# Mutating a minibinder against a HicB family antitoxin

The target was the type II toxin-antitoxin system HicB family antitoxin from Komagataeibacter.

Target sequence: MTHIRPIRNDEDLDAAIAEVERLMLLNPKRGSPDGDRLEAMADLVAAYEAKHYPIDPDDPVDMTLTPYKNQHAHVRFELNDGIFAGRLAGINDIVTFEAETIEELQEAFHDAVDDYLETCSKIDRKPHSTVSG

Starting binder: RSRLLRRAQRYAEELMDSSDEDDEEYLEEALRFMEYMGPRMPDSKAFRALAAFVYEIYRRRRQ

Folding the sequences together gives this model.
């Protein structure tokens, strides 16, 4: 086993994660020196993270989609239902959409935006997006 | 916040917005990250959801 340094601070953590990612790309054989090093380093990273940055099991993580017609969306994958659930962001209204596949998700997003903009036009309301930058 | 979780989120976001042909190497990187780090984050529903998302992208591209 090559030299493995302890993780004492966040700089060590960043370096250790970079080394783990490098080793992952080599796709090392299980039980090889690189494979053993990868597993050992991954264990050290996980232990440090569990101690200093514990993850709330219910912590929501939203993904963002590329904007469409200046509208933004936040999306999550609902693991239990196997569906993508999304909502338009930065507007005063509640506009949601859902899909079972990524292709359907992009279509549902675009359709939701088009419907929102059409509605704003028909009732003479300016569409709004408050996304900074 | 966990750097591992943020890295997983970044993989998913980048793959969601990319074209199939331009990100094959990045997809392989993401899949390996999920494979090695997933068992070490067993209680994270967020990580599992992100991993499932990356696996869904992989499945669709194999068609």
């Amino acid at each position: 086993m090559t030299h493995i340094r302890p993780i004492r601070n966040d700089e060590d953590l960043d370096a250790a994660i970079a080394e783990v990612e490098r080793l992952m790309l080599l796709n090392p054989k299980r039980g090889s020196p690189d494979g053993d090093r990868l597993e050992a380093m991954a264990d050290l990273v996980a232990a440090y993270e569990a101690k200093h940055y514990p993850i709330d099991p219910d912590d929501p993580v939203d993904m963002t989609l590329t904007p469409y017609k200046n509208q933004h969306a936040h999306v999550r994958f609902e693991l239990n239902d196997g569906i993508f659930a999304g909502r338009l962001a930065g507007i005063n209204d509640i506009v949601t959409f859902e899909a079972e596949t990524i292709e359907e998700l992009q279509e549902a997003f675009h359709d939701a935006v088009d419907d929102y903009l059409e509605t704003c036009s028909k009732i003479d309301r300016k569409p709004h997006s408050t996304v900074s930058g | 916040r966990s750097r591992l979780l943020r890295r997983a989120q970044r993989y998913a976001e980048e793959l969601m917005d990319s074209s199939d042909e331009d990100d094959e190497e990045y997809l392989e990187e993401a899949l390996r990250f999920m494979e090695y780090m997933g068992p070490r984050m067993p209680d994270s529903k967020a990580f599992r959801a992100l991993a499932a998302f990356v696996y869904e992208i992989y499945r669709r591209r194999r068609q």

All structures and binding effects came from computed models of the complex, and none was measured.

## S2→F + A49→Y

Applying S2→F + A49→Y to the starting binder caused a large predicted loss. Binder S2 had hydrogen-bonded to target E49 and rested against target I55, while binder A49 had only grazed target F77. The mutant could not be placed reliably on the target, so its contacts were unknown. Two new aromatic rings may have crowded the interface, but neither could be singled out.

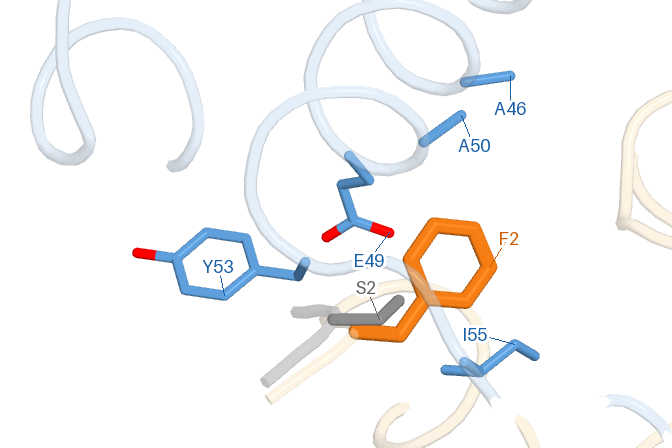
Binder S2→F beside target E49, Y53 and I55, with the old side chain gray, the new one orange and target residues blue. Each close-up shows one of several predicted models, with close polar atoms joined by dashes; some don't hold up in repeat predictions, and the text doesn't count them.

## Q9→M + R40→I

With Q9→M + R40→I, the modelled interaction became much weaker than in the starting design. Binder M9 still touched target V61 but lacked glutamine's hydrogen bond to the target D62 backbone. Binder I40 stayed against target A42 and A46 but could not replace arginine's salt bridge to target D43. Each mutation removed a polar link, and either or both could have accounted for the loss.

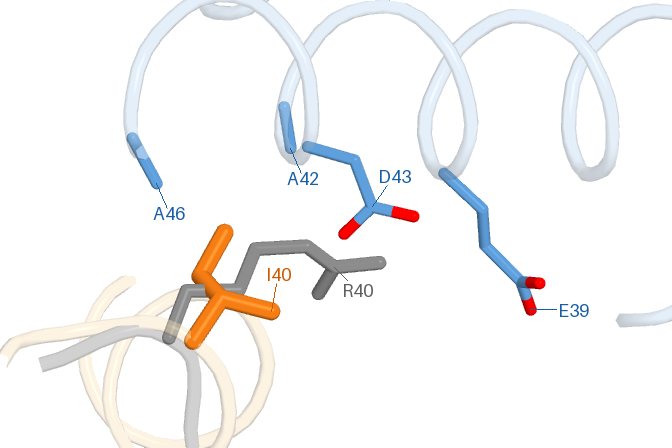
Binder R40→I with target E39, A42, D43 and A46.

## R3→N

Predicted affinity decreased with R3→N. The binder's arginine had stretched along target D10, L13, D14 and I17, forming a salt bridge with D14. Asparagine retained only the L13 contact and a backbone hydrogen bond to target E49. This partly acidic, partly hydrophobic helix face seemed to suit a long side chain with a positive tip.

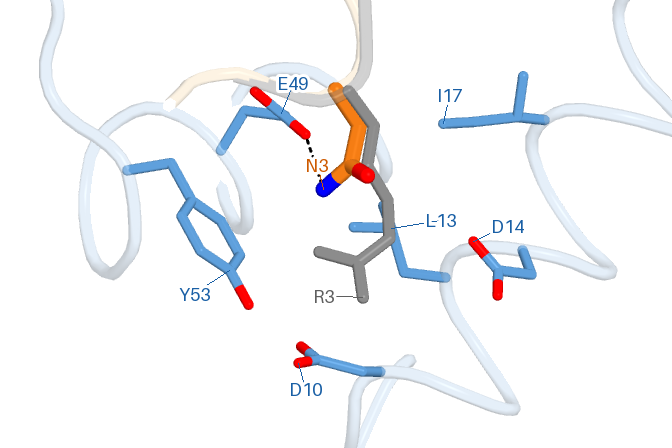
Binder R3→N among target D10, L13, D14, I17 and E49.

## A12→M + R40→I

The predicted effect of A12→M + R40→I was negative. Binder M12 met only target M63, as alanine had, and binder I40 again gave up the salt bridge to target D43. Two losses involving R40→I suggested that this charge pair mattered, although a second mutation accompanied it each time.

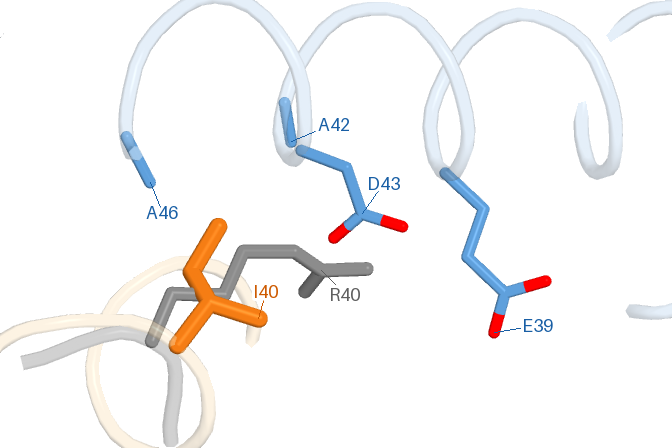
Binder R40→I facing target A42, D43 and A46.

## Y11→W

Y11→W weakened the modelled interaction. Binder Y11 had made only glancing contact with target E21, and tryptophan found no consistent partner on the target. So small a change in contacts did not explain the result.

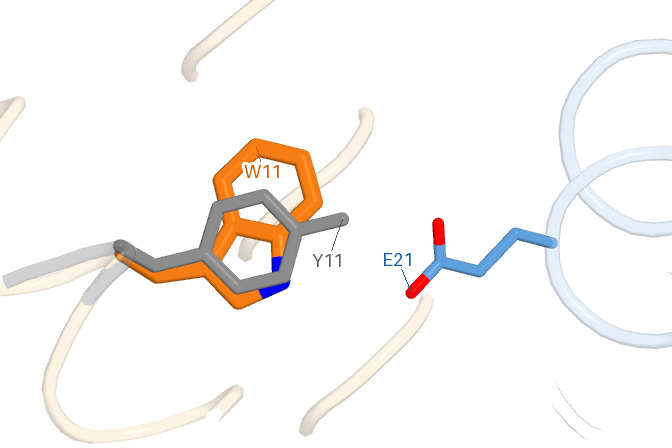
Binder Y11→W near target E21.

## R1→A + A46→I

R1→A + A46→I gave a predicted loss, leaving the starting design as the current lead. Binder residue 1 merely brushed target Y53 before and after. In the binder's third helix, I46 kept alanine's contact with target V61 and added one with target D59. A branched hydrocarbon may have fitted poorly against that acidic loop, but the two mutations' effects could not be separated.

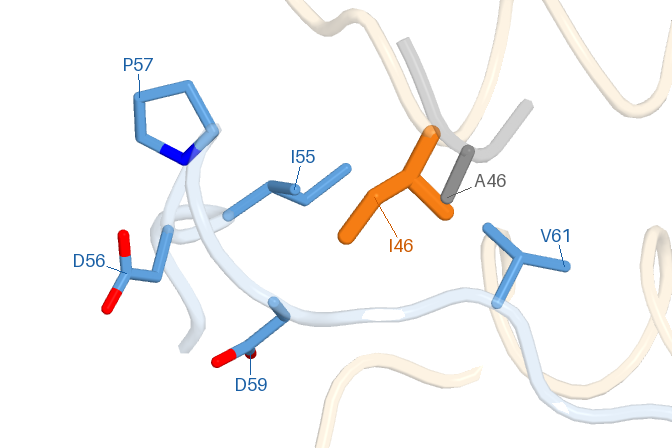
Binder A46→I beside target I55, D56, P57, D59 and V61.

## L50→Y

L50→Y strengthened the modelled interaction, and this design became the current lead. In the binder's third helix, leucine had lain against target V61 and M63. Tyrosine kept the M63 contact, reached target D62 and hydrogen-bonded to its backbone. A ring carrying a hydroxyl plausibly suited this stretch, which offered both hydrophobic side chains and polar backbone groups.

Nearby, binder K45 gained a backbone hydrogen bond with target P57, and binder P42 replaced binder S44 against target I55. Binder A52 lost contact with target F77.

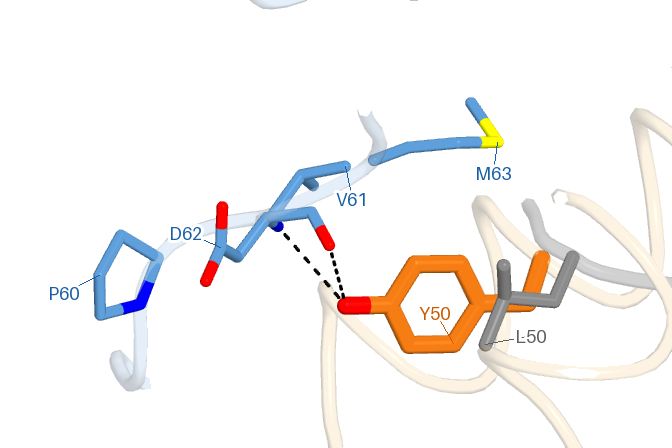
Binder L50→Y with target P60, V61, D62 and M63.

## E29→Q

Adding E29→Q to the current lead left predicted affinity about the same, and the mutation was not kept. Both side chains leaned on target L25. Binder E29 had sat near the like-charged target E21 in the starting model, but neutralizing it brought no net benefit, suggesting that its charge mattered little.

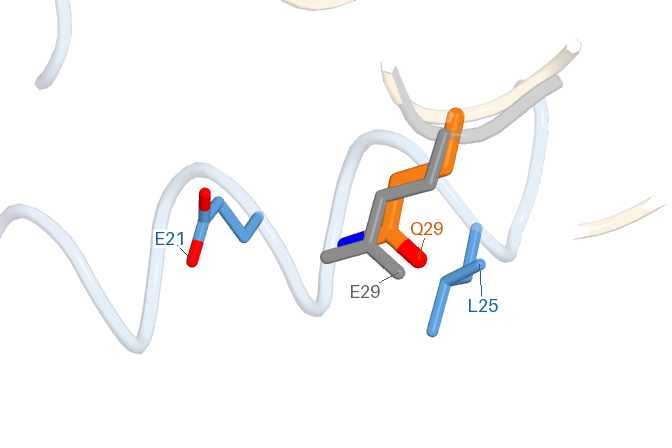
Binder E29→Q next to target E21 and L25.

## M16→L + Y36→W

M16→L + Y36→W produced a predicted gain, and both mutations joined L50→Y in the current lead. Binder L16 kept methionine's contacts with target L65 and V75, and exchanged target M63 for F84 and L105. In the binder's second helix, W36 covered target M24 and L38 as tyrosine had, and extended to target R30 and E39. The neighboring binder E35 also formed a salt bridge with target R30.

Branched leucine may have fitted its hydrophobic cluster more closely, and the broad indole may have covered more of the helical surface. This design could not divide the credit between them.

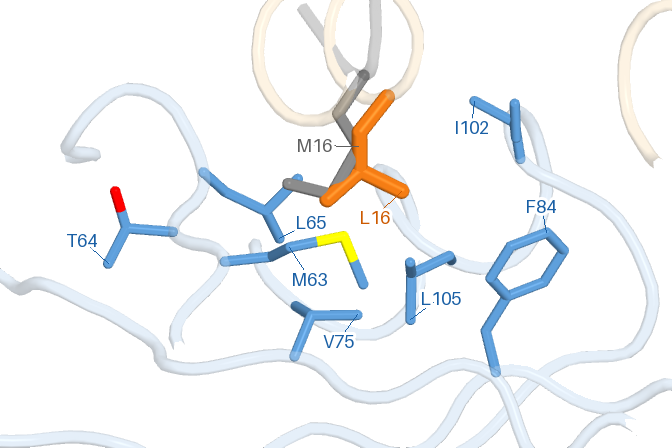
Binder M16→L among target M63, L65, V75, F84 and L105.

## W36→V + E56→M

Against the new lead, W36→V + E56→M sharply decreased predicted affinity. Binder V36 still met target M24 and L38 but no longer reached R30 or E39, and the salt bridge from binder E35 to target R30 disappeared. Binder residue 56 switched from target F77 to F84. The reduced coverage at position 36 was a likely contributor, though E56→M may have added to the loss.

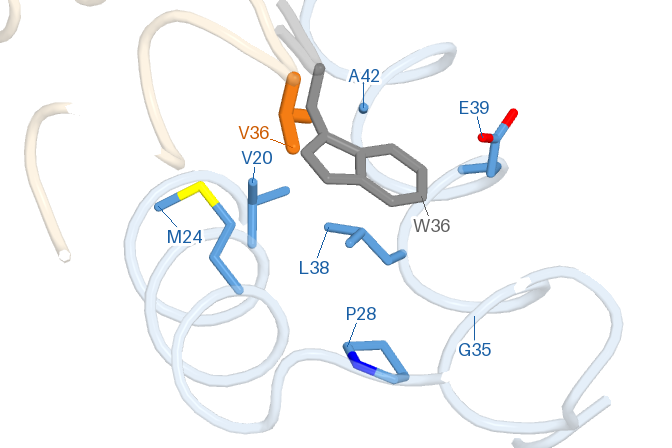
Binder W36→V with target M24, L38, E39 and A42.

## S2→Y

S2→Y had a strongly negative predicted effect. The binder's new tyrosine contacted target E49, Y53 and I55, but serine's hydrogen bond to E49 was gone. The extra packing apparently could not substitute for a small polar residue just ahead of the binder's first helix.

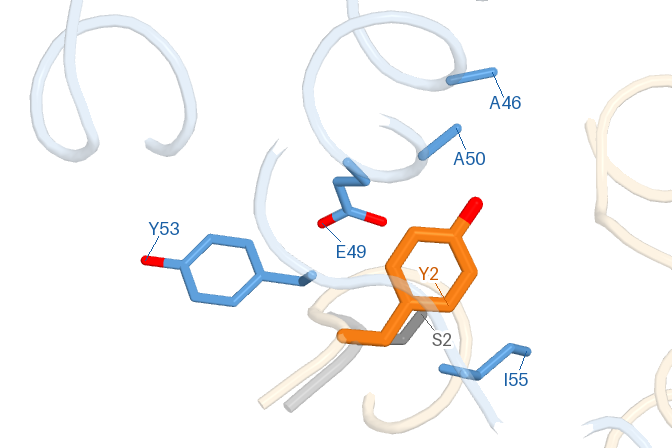
Binder S2→Y beside target E49, Y53 and I55.

## D17→N + A46→Q

The modelled interaction was essentially as strong with D17→N + A46→Q as without, so the current lead stood. Binder N17 preserved the hydrogen bonds to target T66 and added one to the target T64 backbone, while losing a backbone bond to target Q106. Binder Q46 stayed on target V61 and bonded to the backbone at target D56 and D59. The new bonds may only have repaid the cost of displacing water, or the mutations may have offset each other.

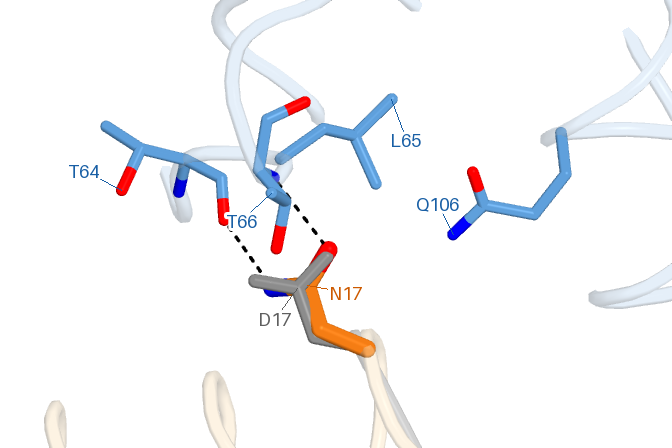
Binder D17→N with target T64, L65, T66 and Q106.

## F53→D

A predicted loss followed F53→D. The phenyl ring on the binder's third helix had nestled among target M63, F77 and F84, whereas aspartate touched only M63. Losing the aromatic contacts and placing a charge against a hydrophobic patch probably both counted against it.

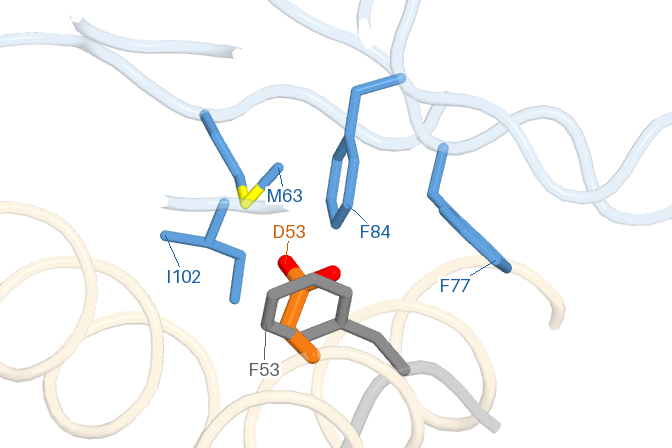
Binder F53→D among target M63, F77, F84 and I102.

## S2→L

S2→L made the modelled interaction far weaker. Like tyrosine, leucine touched target E49, Y53 and I55 without reproducing serine's hydrogen bond to E49. Binder Y50 also lost its bond to the target D62 backbone. Aromatic and aliphatic replacements had now fared similarly, pointing to a need for serine's small size, its well-placed hydroxyl, or both.

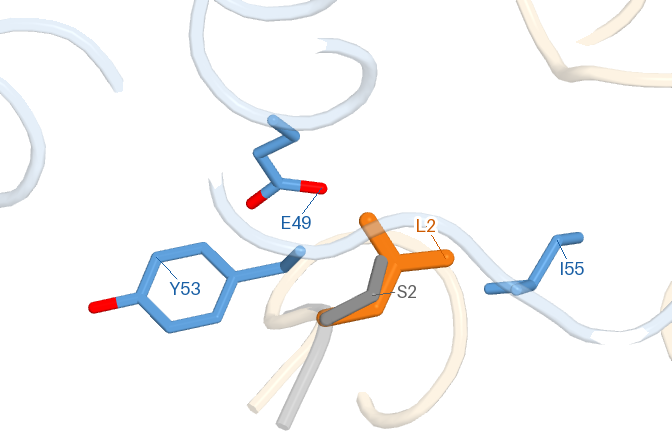
Binder S2→L against target E49, Y53 and I55.

## W36→Q

Predicted affinity fell with W36→Q. Glutamine maintained the contacts with target M24 and L38 but not those with R30 and E39. Farther away, binder L16 slipped off target V75 and F84. As a single mutation, this design showed that the models preferred tryptophan to glutamine here, probably because a narrow, flexible amide could not cover the same surface.

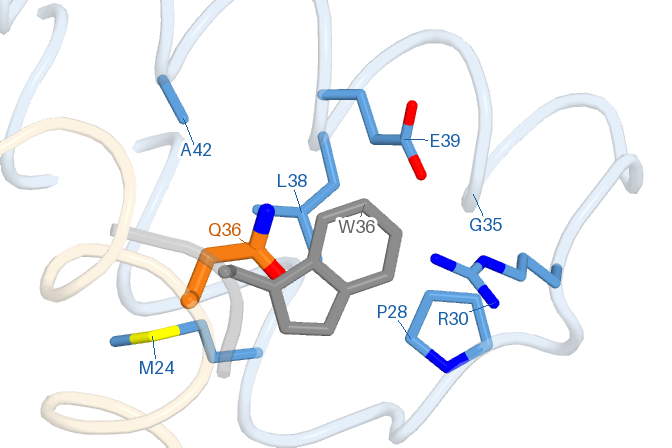
Binder W36→Q with target M24, R30, L38 and E39.

## W36→V + R60→K

The pair W36→V + R60→K had a negative predicted effect. Binder V36 again reached only target M24 and L38. Binder R60 had hydrogen-bonded to the backbone at target G82 and E100, and lysine, lacking arginine's forked end, held only E100. The result fitted a preference for a large ring at position 36, although the lysine may have shared responsibility.

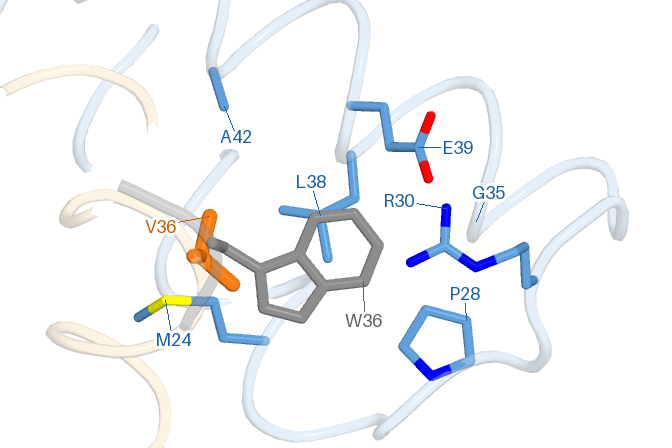
Binder W36→V near target M24, R30, L38 and E39.

## R3→G + S44→A

R3→G + S44→A brought a large predicted loss. Binder G3 retained the backbone hydrogen bond to target E49, but lost the packing along target L13, D14 and I17 and the D14 salt bridge. Binder residue 44 scarcely met the target in either form. Given the earlier R3→N result, position 3 was the likelier cause, and glycine may also have loosened the binder's first helix.

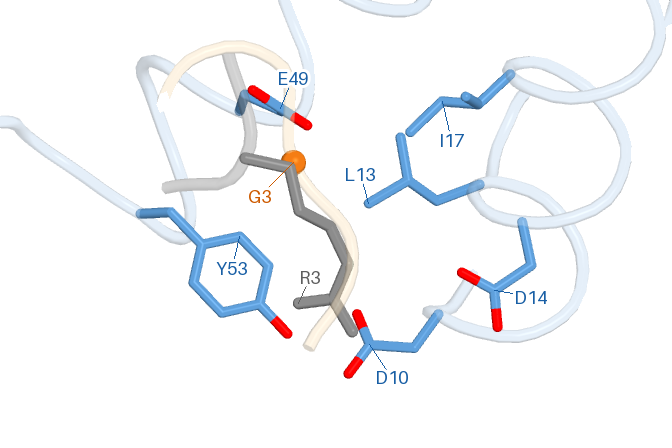
Binder R3→G with target L13, D14, I17 and E49.

## E13→N

E13→N had no appreciable predicted effect and was not carried forward. Like glutamate, the binder's asparagine lay against target M63 and hydrogen-bonded to both the backbone and side chain of target T64. Some neighboring contacts lapsed, including binder L16 with target F84. Hydrogen bonding appeared to matter more than charge at this position.

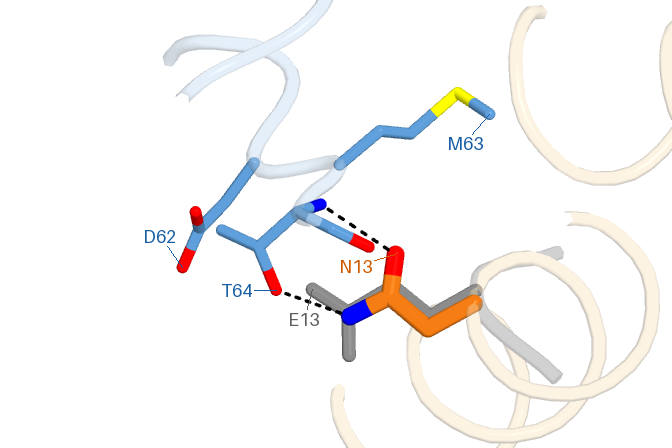
Binder E13→N beside target D62, M63 and T64.

## Final design: M16→L + Y36→W + L50→Y

The best design overall carried M16→L + Y36→W + L50→Y. Its modelled interaction was much stronger than that of the starting binder, and its interface was predicted with confidence.

Final binder: RSRLLRRAQRYAEELLDSSDEDDEEYLEEALRFMEWMGPRMPDSKAFRAYAAFVYEIYRRRRQ

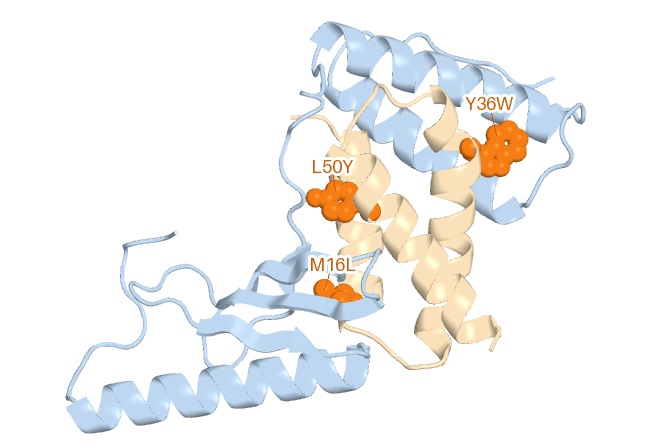
The whole final complex, with the target pale blue, the binder pale orange and binder L16, W36 and Y50 as orange spheres.

## What the predictions favored

At the binder's N-terminus, the predictions favored a small hydrogen-bonding residue, S2, against target E49, and a long cationic one, R3, along target L13, D14 and I17. On the second helix, they favored a broad aromatic, W36, spanning target M24, R30, L38 and E39. Binder R40 opposite target D43 also looked worth keeping, though that evidence came only from paired mutations.

The target's hydrophobic strand residues were matched by nonpolar side chains. Binder F53 met target M63, F77 and F84, while binder L16, whose own contribution was never isolated, met target L65, V75 and F84. At binder position 50, the models preferred tyrosine, which combined packing with a hydrogen bond to the target D62 backbone. Binder positions 13 and 29 tolerated neutral amides in place of glutamate.

The predictions argued against bulky residues at binder position 2, shorter side chains at 3 or 36, and an acidic residue at 53. Extra contacts did not reliably raise predicted affinity, particularly where they came at the cost of the hydrogen bond from binder S2 to target E49.